# Side-chain substitutions in a helical minibinder against CutA

The target is the divalent-cation tolerance protein CutA from Alphaproteobacteria, and the sequence used may represent one domain of it.

Target sequence: MRCAAPKGDQANSEQEVQVTECCTLYVTCPTRQAAVDIGRRLLTEKLIACANITVEMTSLYRWQGKVCEDPEVAMFIKTPRRKAAAAITRITELHPYDTPCIVQWDITAGHEDYLKWVGEVCGDEA

Starting binder sequence: GPSIEEIINFLYTEIVETKHEIRFLKRLNAQEPSDAIREEIEALEEYKSFLLEMLRAKARELRELQQ

The site on the target combines helical residues (Ala34, Asp37, Glu93, Leu94), strand residues (Asp70, Pro71) and loops bearing Pro30, Thr31, Glu56 and the stretch from His95 to Asp98. The 67-residue binder meets it with two helices. Below, target residues are marked as such, and all others belong to the binder.

All structures are computed, and every effect on binding is a judgement drawn from a model's assessment of the predicted interface, not a measurement. Each trial modifies the parent, meaning the best design up to that point.

## 1. Val16Ile and Arg63Leu

With Val16Ile and Arg63Leu, the design comes out behind in the prediction. In helix 1, Ile16 rests against target Leu94 and His95, which valine only grazes. In helix 2, Leu63 still touches target Glu56 but gives up arginine's salt bridge to it and the contact with target Pro71. Leaving that carboxylate without a polar partner may outweigh the added packing.

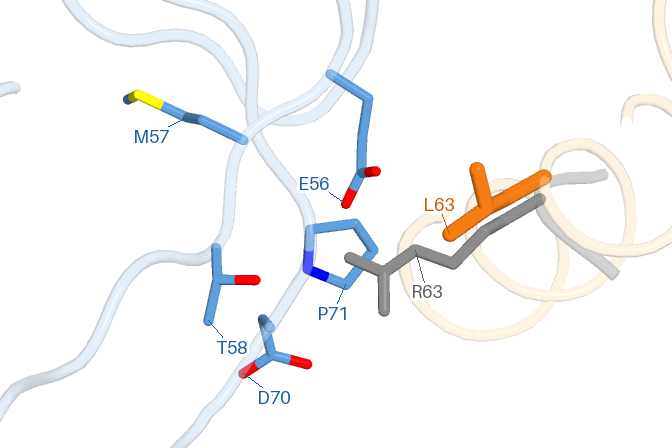
Arg63Leu near target Glu56 and Pro71, with the old side chain in gray, the new one in orange and target residues in blue. Dashes in these pictures mark polar contacts in a single prediction; some don't hold up in repeat predictions, and the text doesn't count them.

## 2. Ala36Glu and Tyr47Arg

Ala36Glu and Tyr47Arg leave the predicted likelihood of binding about level. Neither helix 2 position has a lasting contact with the target before or after, so the new charges have no evident partner there. The parent is kept.

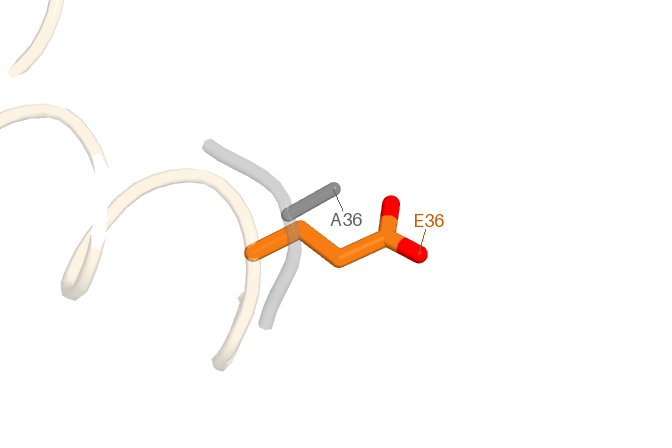
Ala36Glu, with no target residue near enough to be drawn.

## 3. Glu5Trp and Arg60Glu

A variant carrying Glu5Trp and Arg60Glu is less likely to bind, by the model. In the parent, Glu5 brushes target Gln33, while Arg60 forms a salt bridge with target Asp70 and lies against target Pro71. The variant cannot be placed reliably, so its contacts are unknown. Repulsion between Glu60 and that aspartate is plausible, although the bulky tryptophan may contribute.

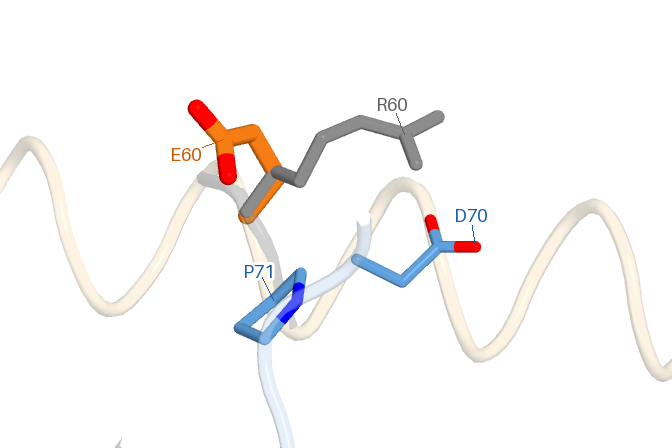
Arg60Glu near target Asp70 and Pro71, with the variant overlaid on the parent's pose.

## 4. Lys48Leu and Leu52Tyr

Lys48Leu with Leu52Tyr falls far behind in the prediction. The parent's Lys48 pairs with target Asp98, and its Leu52 sits against target Tyr97. Again the model finds no dependable pose. Leucine cannot form the salt bridge, and tyrosine may be too large beside the target loop, but these effects cannot be separated.

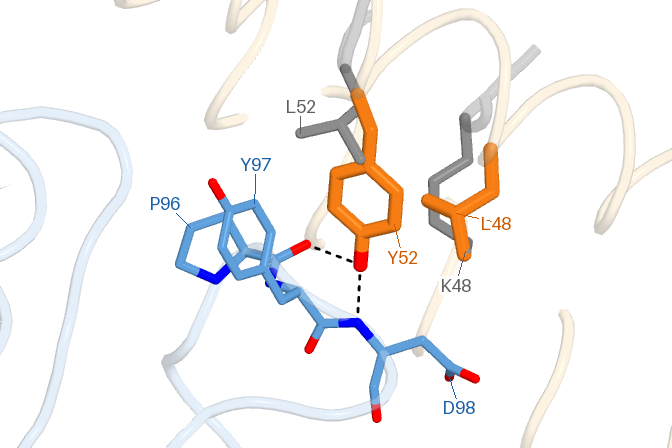
Leu52Tyr and Lys48Leu beside target Pro96, Tyr97 and Asp98.

## 5. Arg23Lys

Arg23Lys is about as likely to bind as the parent, by the model. Arginine at this helix 1 position only skims target Glu93, and lysine keeps the charge without making a persistent contact. Little appears to be at stake, and the parent stays.

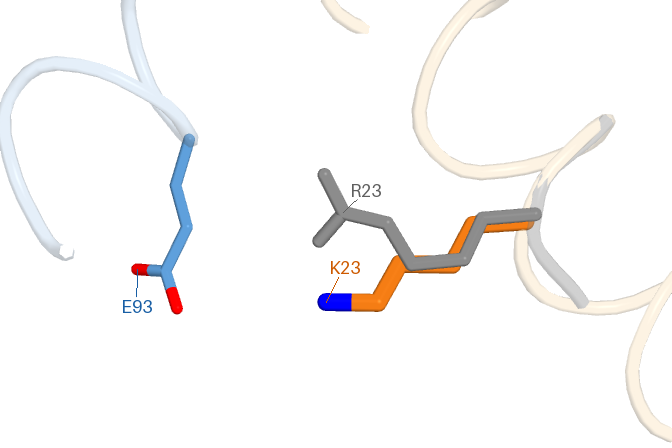
Arg23Lys near target Glu93.

## 6. Phe50Glu and Arg63His

Phe50Glu and Arg63His together come out ahead in the prediction. His63 replaces the salt bridge to target Glu56 with a hydrogen bond, and its compact ring keeps contact with both that residue and target Pro71. Position 50 stays clear of the target, although losing a phenylalanine could affect the binder itself. Neither substitution can take sole credit, and both pass into the new parent.

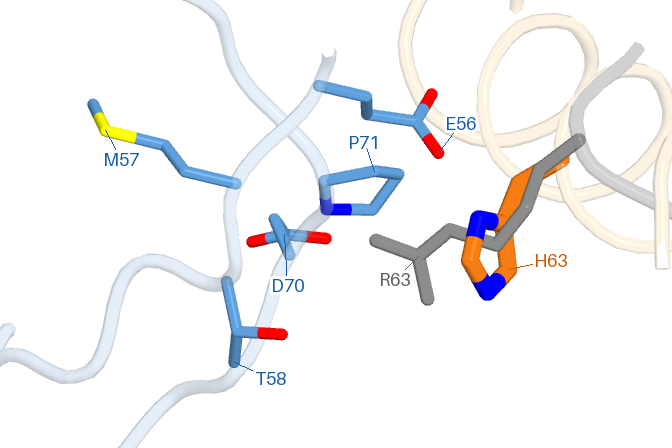
Arg63His beside target Glu56 and Pro71.

## 7. Thr13His and Arg56Met

Combining Thr13His with Arg56Met makes the design more likely to bind, by the model. His13 just reaches target Asp37, whereas threonine has no steady partner. Arg56 lies against target Tyr97, while Met56 only grazes it and target Tyr61 and Asp70. Elsewhere, Arg23 gains contact with target Glu93 and Leu55 leaves target Pro30. These small shifts do not clearly explain the gain. Both substitutions are carried forward.

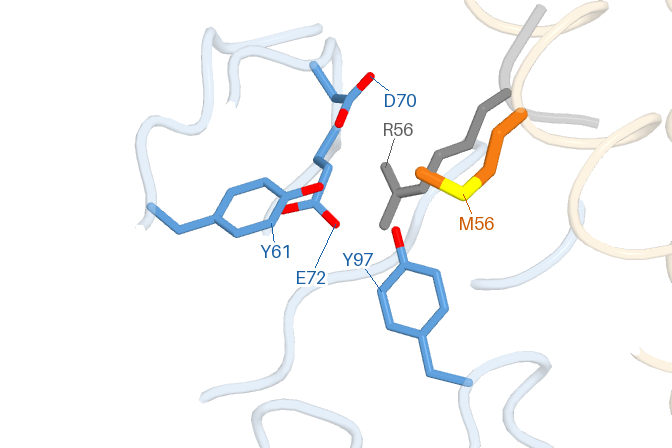
Arg56Met among target Tyr61, Asp70 and Tyr97.

## 8. Tyr12Leu and Lys48Phe

With Tyr12Leu and Lys48Phe, the variant is much less likely to bind, by the model. Tyr12, in helix 1, lies against target Ala34, Asp37 and Pro96, and hydrogen-bonds to target Asp37 and the backbone of target Leu94. Leucine keeps some packing but neither bond. Phe48 touches target Asp98 without balancing its charge. Either loss of polar pairing could account for the drop.

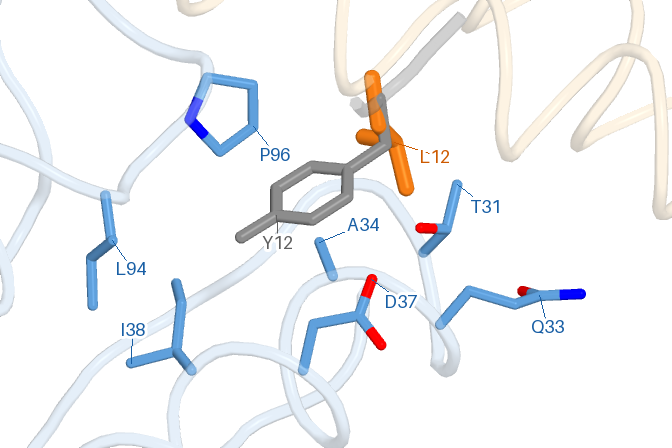
Tyr12Leu among target Ala34, Asp37, Leu94 and Pro96.

## 9. Leu52Val

Leu52Val comes out ahead in the prediction. Valine keeps leucine's contact with target Tyr97, and Met56 now settles against the same ring, although Arg60 loses touch with target Pro71. The shorter hydrophobic side chain may let helix 2 fit more closely around the target tyrosine. This variant becomes the parent.

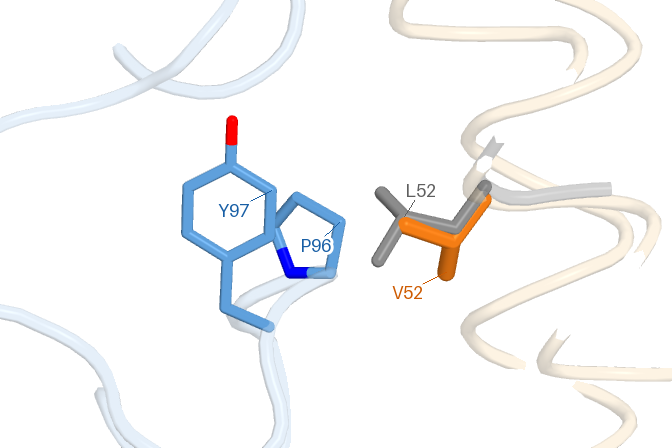
Leu52Val beside target Pro96 and Tyr97.

## 10. Asn9Ser and His20Arg

The pair Asn9Ser and His20Arg is more likely to bind, by the model. In the parent, neither helix 1 position holds a steady contact. Ser9 adds none, and Arg20 approaches target Arg41, a like-charge pairing that would ordinarily be unfavorable. The contacts do not explain this result. Both substitutions are retained.

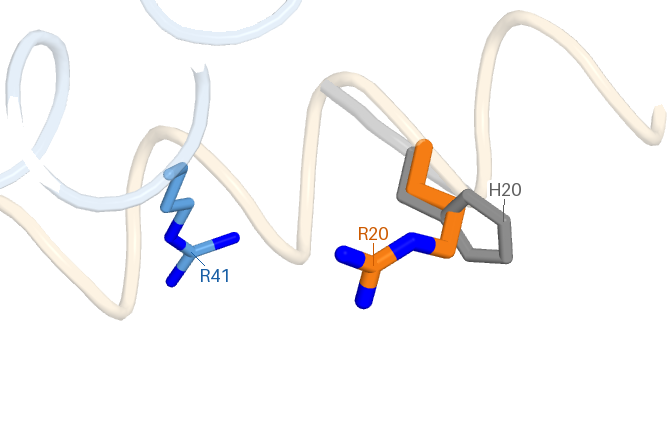
His20Arg near target Arg41.

## 11. Ala59Leu

Ala59Leu puts the design far behind in the prediction. Alanine, in helix 2, lightly touches target Pro30, Thr31 and Pro71, whereas leucine presses against the first two. Ile8 and Leu55 then lose target Thr31, and Tyr12 loses its bond to the backbone of target Leu94. Although Lys19 gains a bond to the backbone of target Tyr97, the extra bulk appears to wedge the binder out of position.

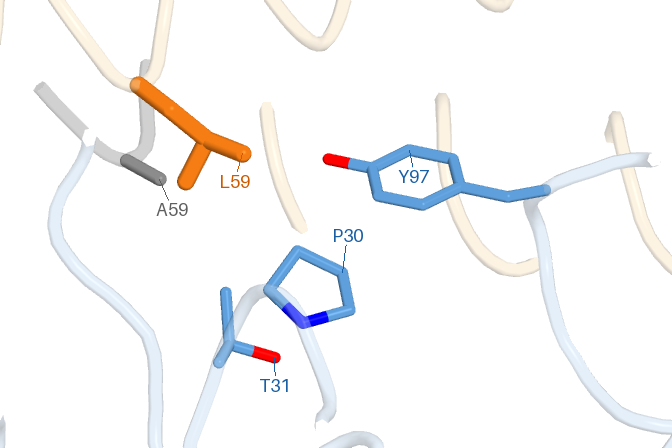
Ala59Leu beside target Pro30 and Thr31.

## 12. Arg20Lys and Arg23Asn

Arg20Lys with Arg23Asn is less likely to bind, by the model. Lys20 remains near the positive charge of target Arg41. Arg23 rests against target Glu93, despite nearby target Arg90, while the shorter asparagine reaches neither. That lost contact may matter, but lysine at position 23 also lacks it and is tolerated in trial 5, so the cause is uncertain.

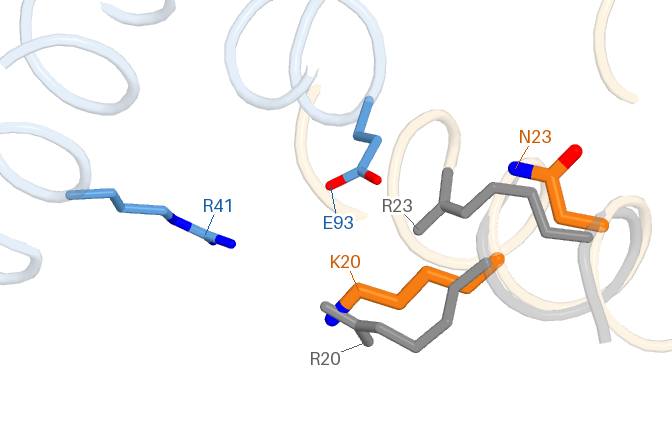
Arg23Asn and Arg20Lys near target Glu93 and Arg41.

## 13. Val52Thr and Arg60Ala

The design with Val52Thr and Arg60Ala comes out far behind in the prediction. Threonine still meets target Tyr97 but brings a hydroxyl into a hydrophobic contact. Ala60 forfeits the salt bridge to target Asp70 and scarcely reaches target Pro71. Both changes are plausible costs, and a new bond from Lys19 to the backbone of target Tyr97 does not offset them.

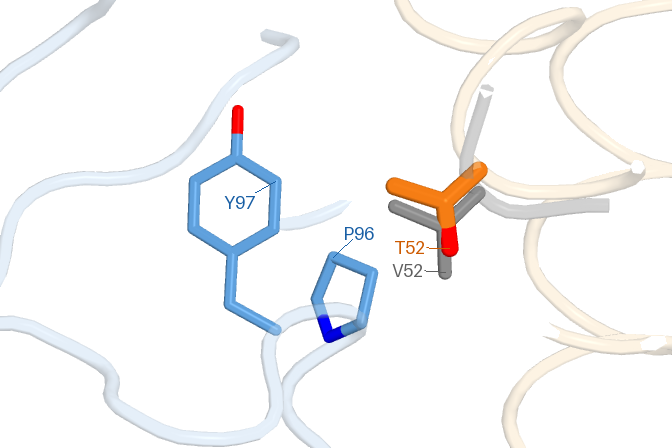
Val52Thr beside target Pro96 and Tyr97.

## 14. Leu55Phe

By the model, Leu55Phe is less likely to bind. Phenylalanine keeps leucine's contacts with target Thr31 and Pro96 and adds target Pro30. However, Ile8 loses target Thr31 and Val52 loses target Tyr97. The larger ring seems to gain its own contact by displacing other parts of the binder.

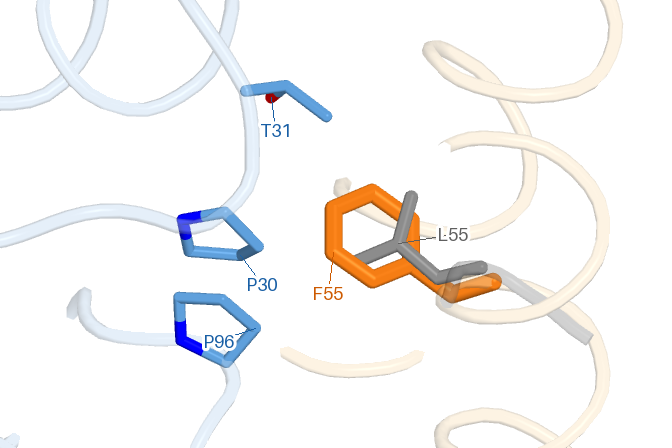
Leu55Phe among target Pro30, Thr31 and Pro96.

## 15. Tyr12Phe and Val16Thr

Tyr12Phe and Val16Thr leave the variant far behind in the prediction. Phenylalanine preserves the ring contacts and adds target Ile38, but has no hydroxyl to bond with the backbone of target Leu94. Thr16 bonds to that backbone instead, giving up valine's packing against the same residue, and Leu55 loses target Thr31. The replacement bond apparently cannot make up for the original arrangement of tyrosine and valine.

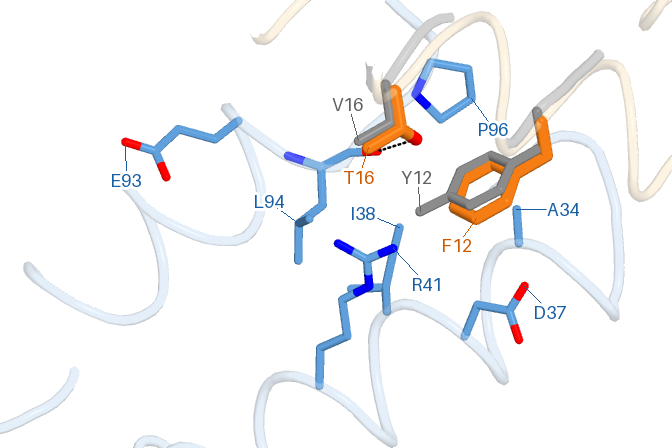
Tyr12Phe and Val16Thr near target Ala34, Asp37, Ile38, Leu94 and Pro96.

## 16. Ser49Ala and His63Arg

A design with Ser49Ala and His63Arg is less likely to bind, by the model. Position 49 has no lasting target contact in either form. The restored arginine touches target Glu56 and Pro71, but it loses histidine's hydrogen bond and does not recover the earlier salt bridge. Together with trials 1 and 6, this suggests that histidine suits the position, though it is never tested alone.

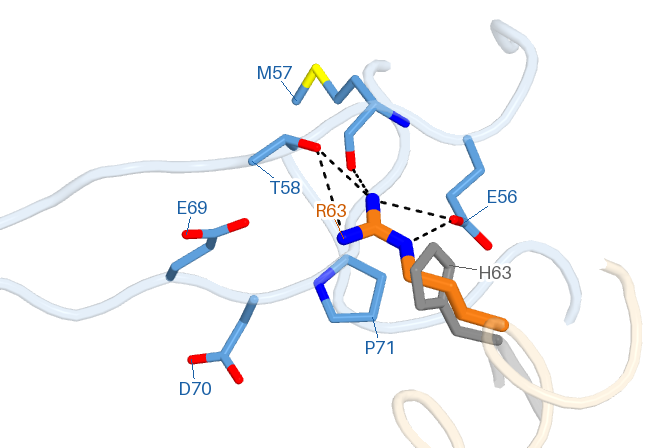
His63Arg beside target Glu56 and Pro71.

## 17. Ile15Tyr

Ile15Tyr is much less likely to bind, by the model. Isoleucine, in helix 1, sits against target Pro96, and the tyrosine variant yields no trustworthy pose. A long aromatic side chain probably cannot fit against this part of the target loop.

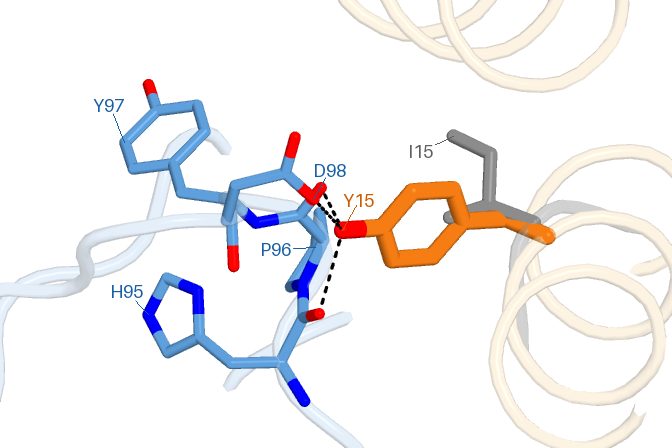
Ile15Tyr beside target His95, Pro96 and Tyr97.

## 18. Val16Leu and Ala59Ile

Val16Leu with Ala59Ile comes out far behind in the prediction. Leu16 keeps the contact with target Leu94, while Ile59 bears on target Pro30, Thr31 and Pro71, which alanine only brushes. Ile8, Tyr12 and Leu55 lose the same interactions as in trial 11. That repeated pattern points to bulk at position 59 as the likelier cause.

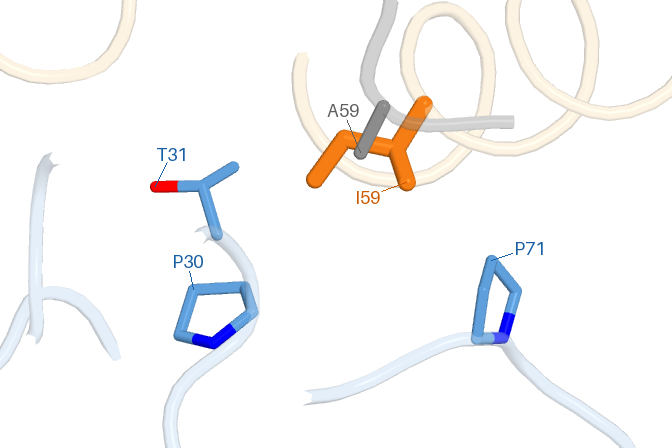
Ala59Ile among target Pro30, Thr31 and Pro71.

## 19. Tyr12Met and Arg60Asn

Tyr12Met and Arg60Asn make binding much less likely, by the model. Methionine retains target Ala34 and Pro96 but loses target Asp37 and the bond to the backbone of target Leu94. Asn60 touches target Pro71 and exchanges the salt bridge to target Asp70 for a neutral hydrogen bond. Leu55 also leaves target Thr31. Weaker polar anchoring on both helices may explain the decline.

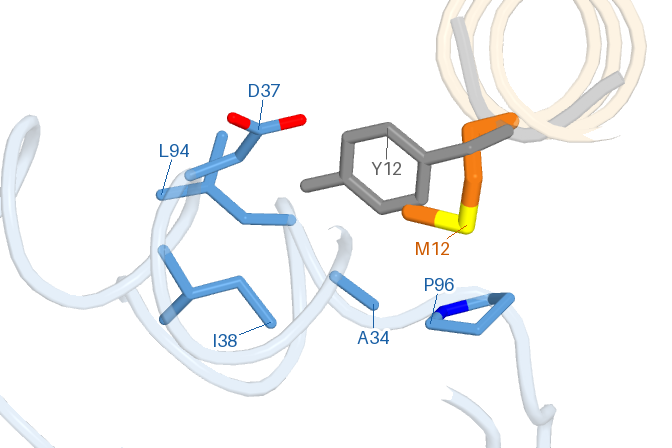
Tyr12Met among target Ala34, Asp37, Leu94 and Pro96.

## The resulting design

The best design is the one from trial 10, which carries Asn9Ser, Thr13His, His20Arg, Phe50Glu, Leu52Val, Arg56Met and Arg63His. It comes out far ahead of the start in the prediction, and its interface is modelled with confidence.

Final binder sequence: GPSIEEIISFLYHEIVETKREIRFLKRLNAQEPSDAIREEIEALEEYKSELVEMLMAKARELHELQQ

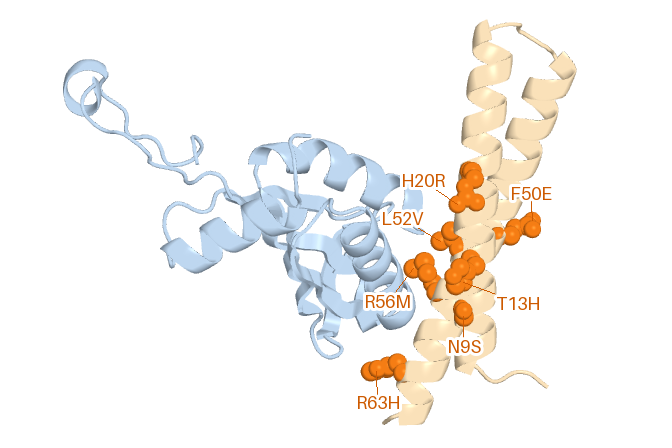
The final complex, with the target in pale blue, the binder in pale orange and side chains that differ from the start as orange spheres.

## What the predictions favor against CutA

The predictions favor modest hydrophobic side chains along the target's Leu94 to Tyr97 stretch and Thr31. Ile15 meets target Pro96, Val16 meets target Leu94, and Val52 and Met56 meet target Tyr97. Ile8 and Leu55 cover target Thr31. Substitutions tested alone support valine over leucine at 52, and argue against aromatic rings at 15 and 55 and against enlarging Ala59.

Polar pairing appears to secure this packing. The favored arrangement has tyrosine at 12, offering both a ring and a bond to the backbone of target Leu94, and Lys19 bonding to the backbone of target Thr92 and His95. Lys48 and Arg60 supply positive charges for target Asp98 and Asp70, and His63 bonds to target Glu56. Every variant that replaces Tyr12, Lys48 or Arg60 fares worse, though always alongside another substitution. The main things to avoid are removing these polar partners and adding bulk that gains a local contact while displacing established ones.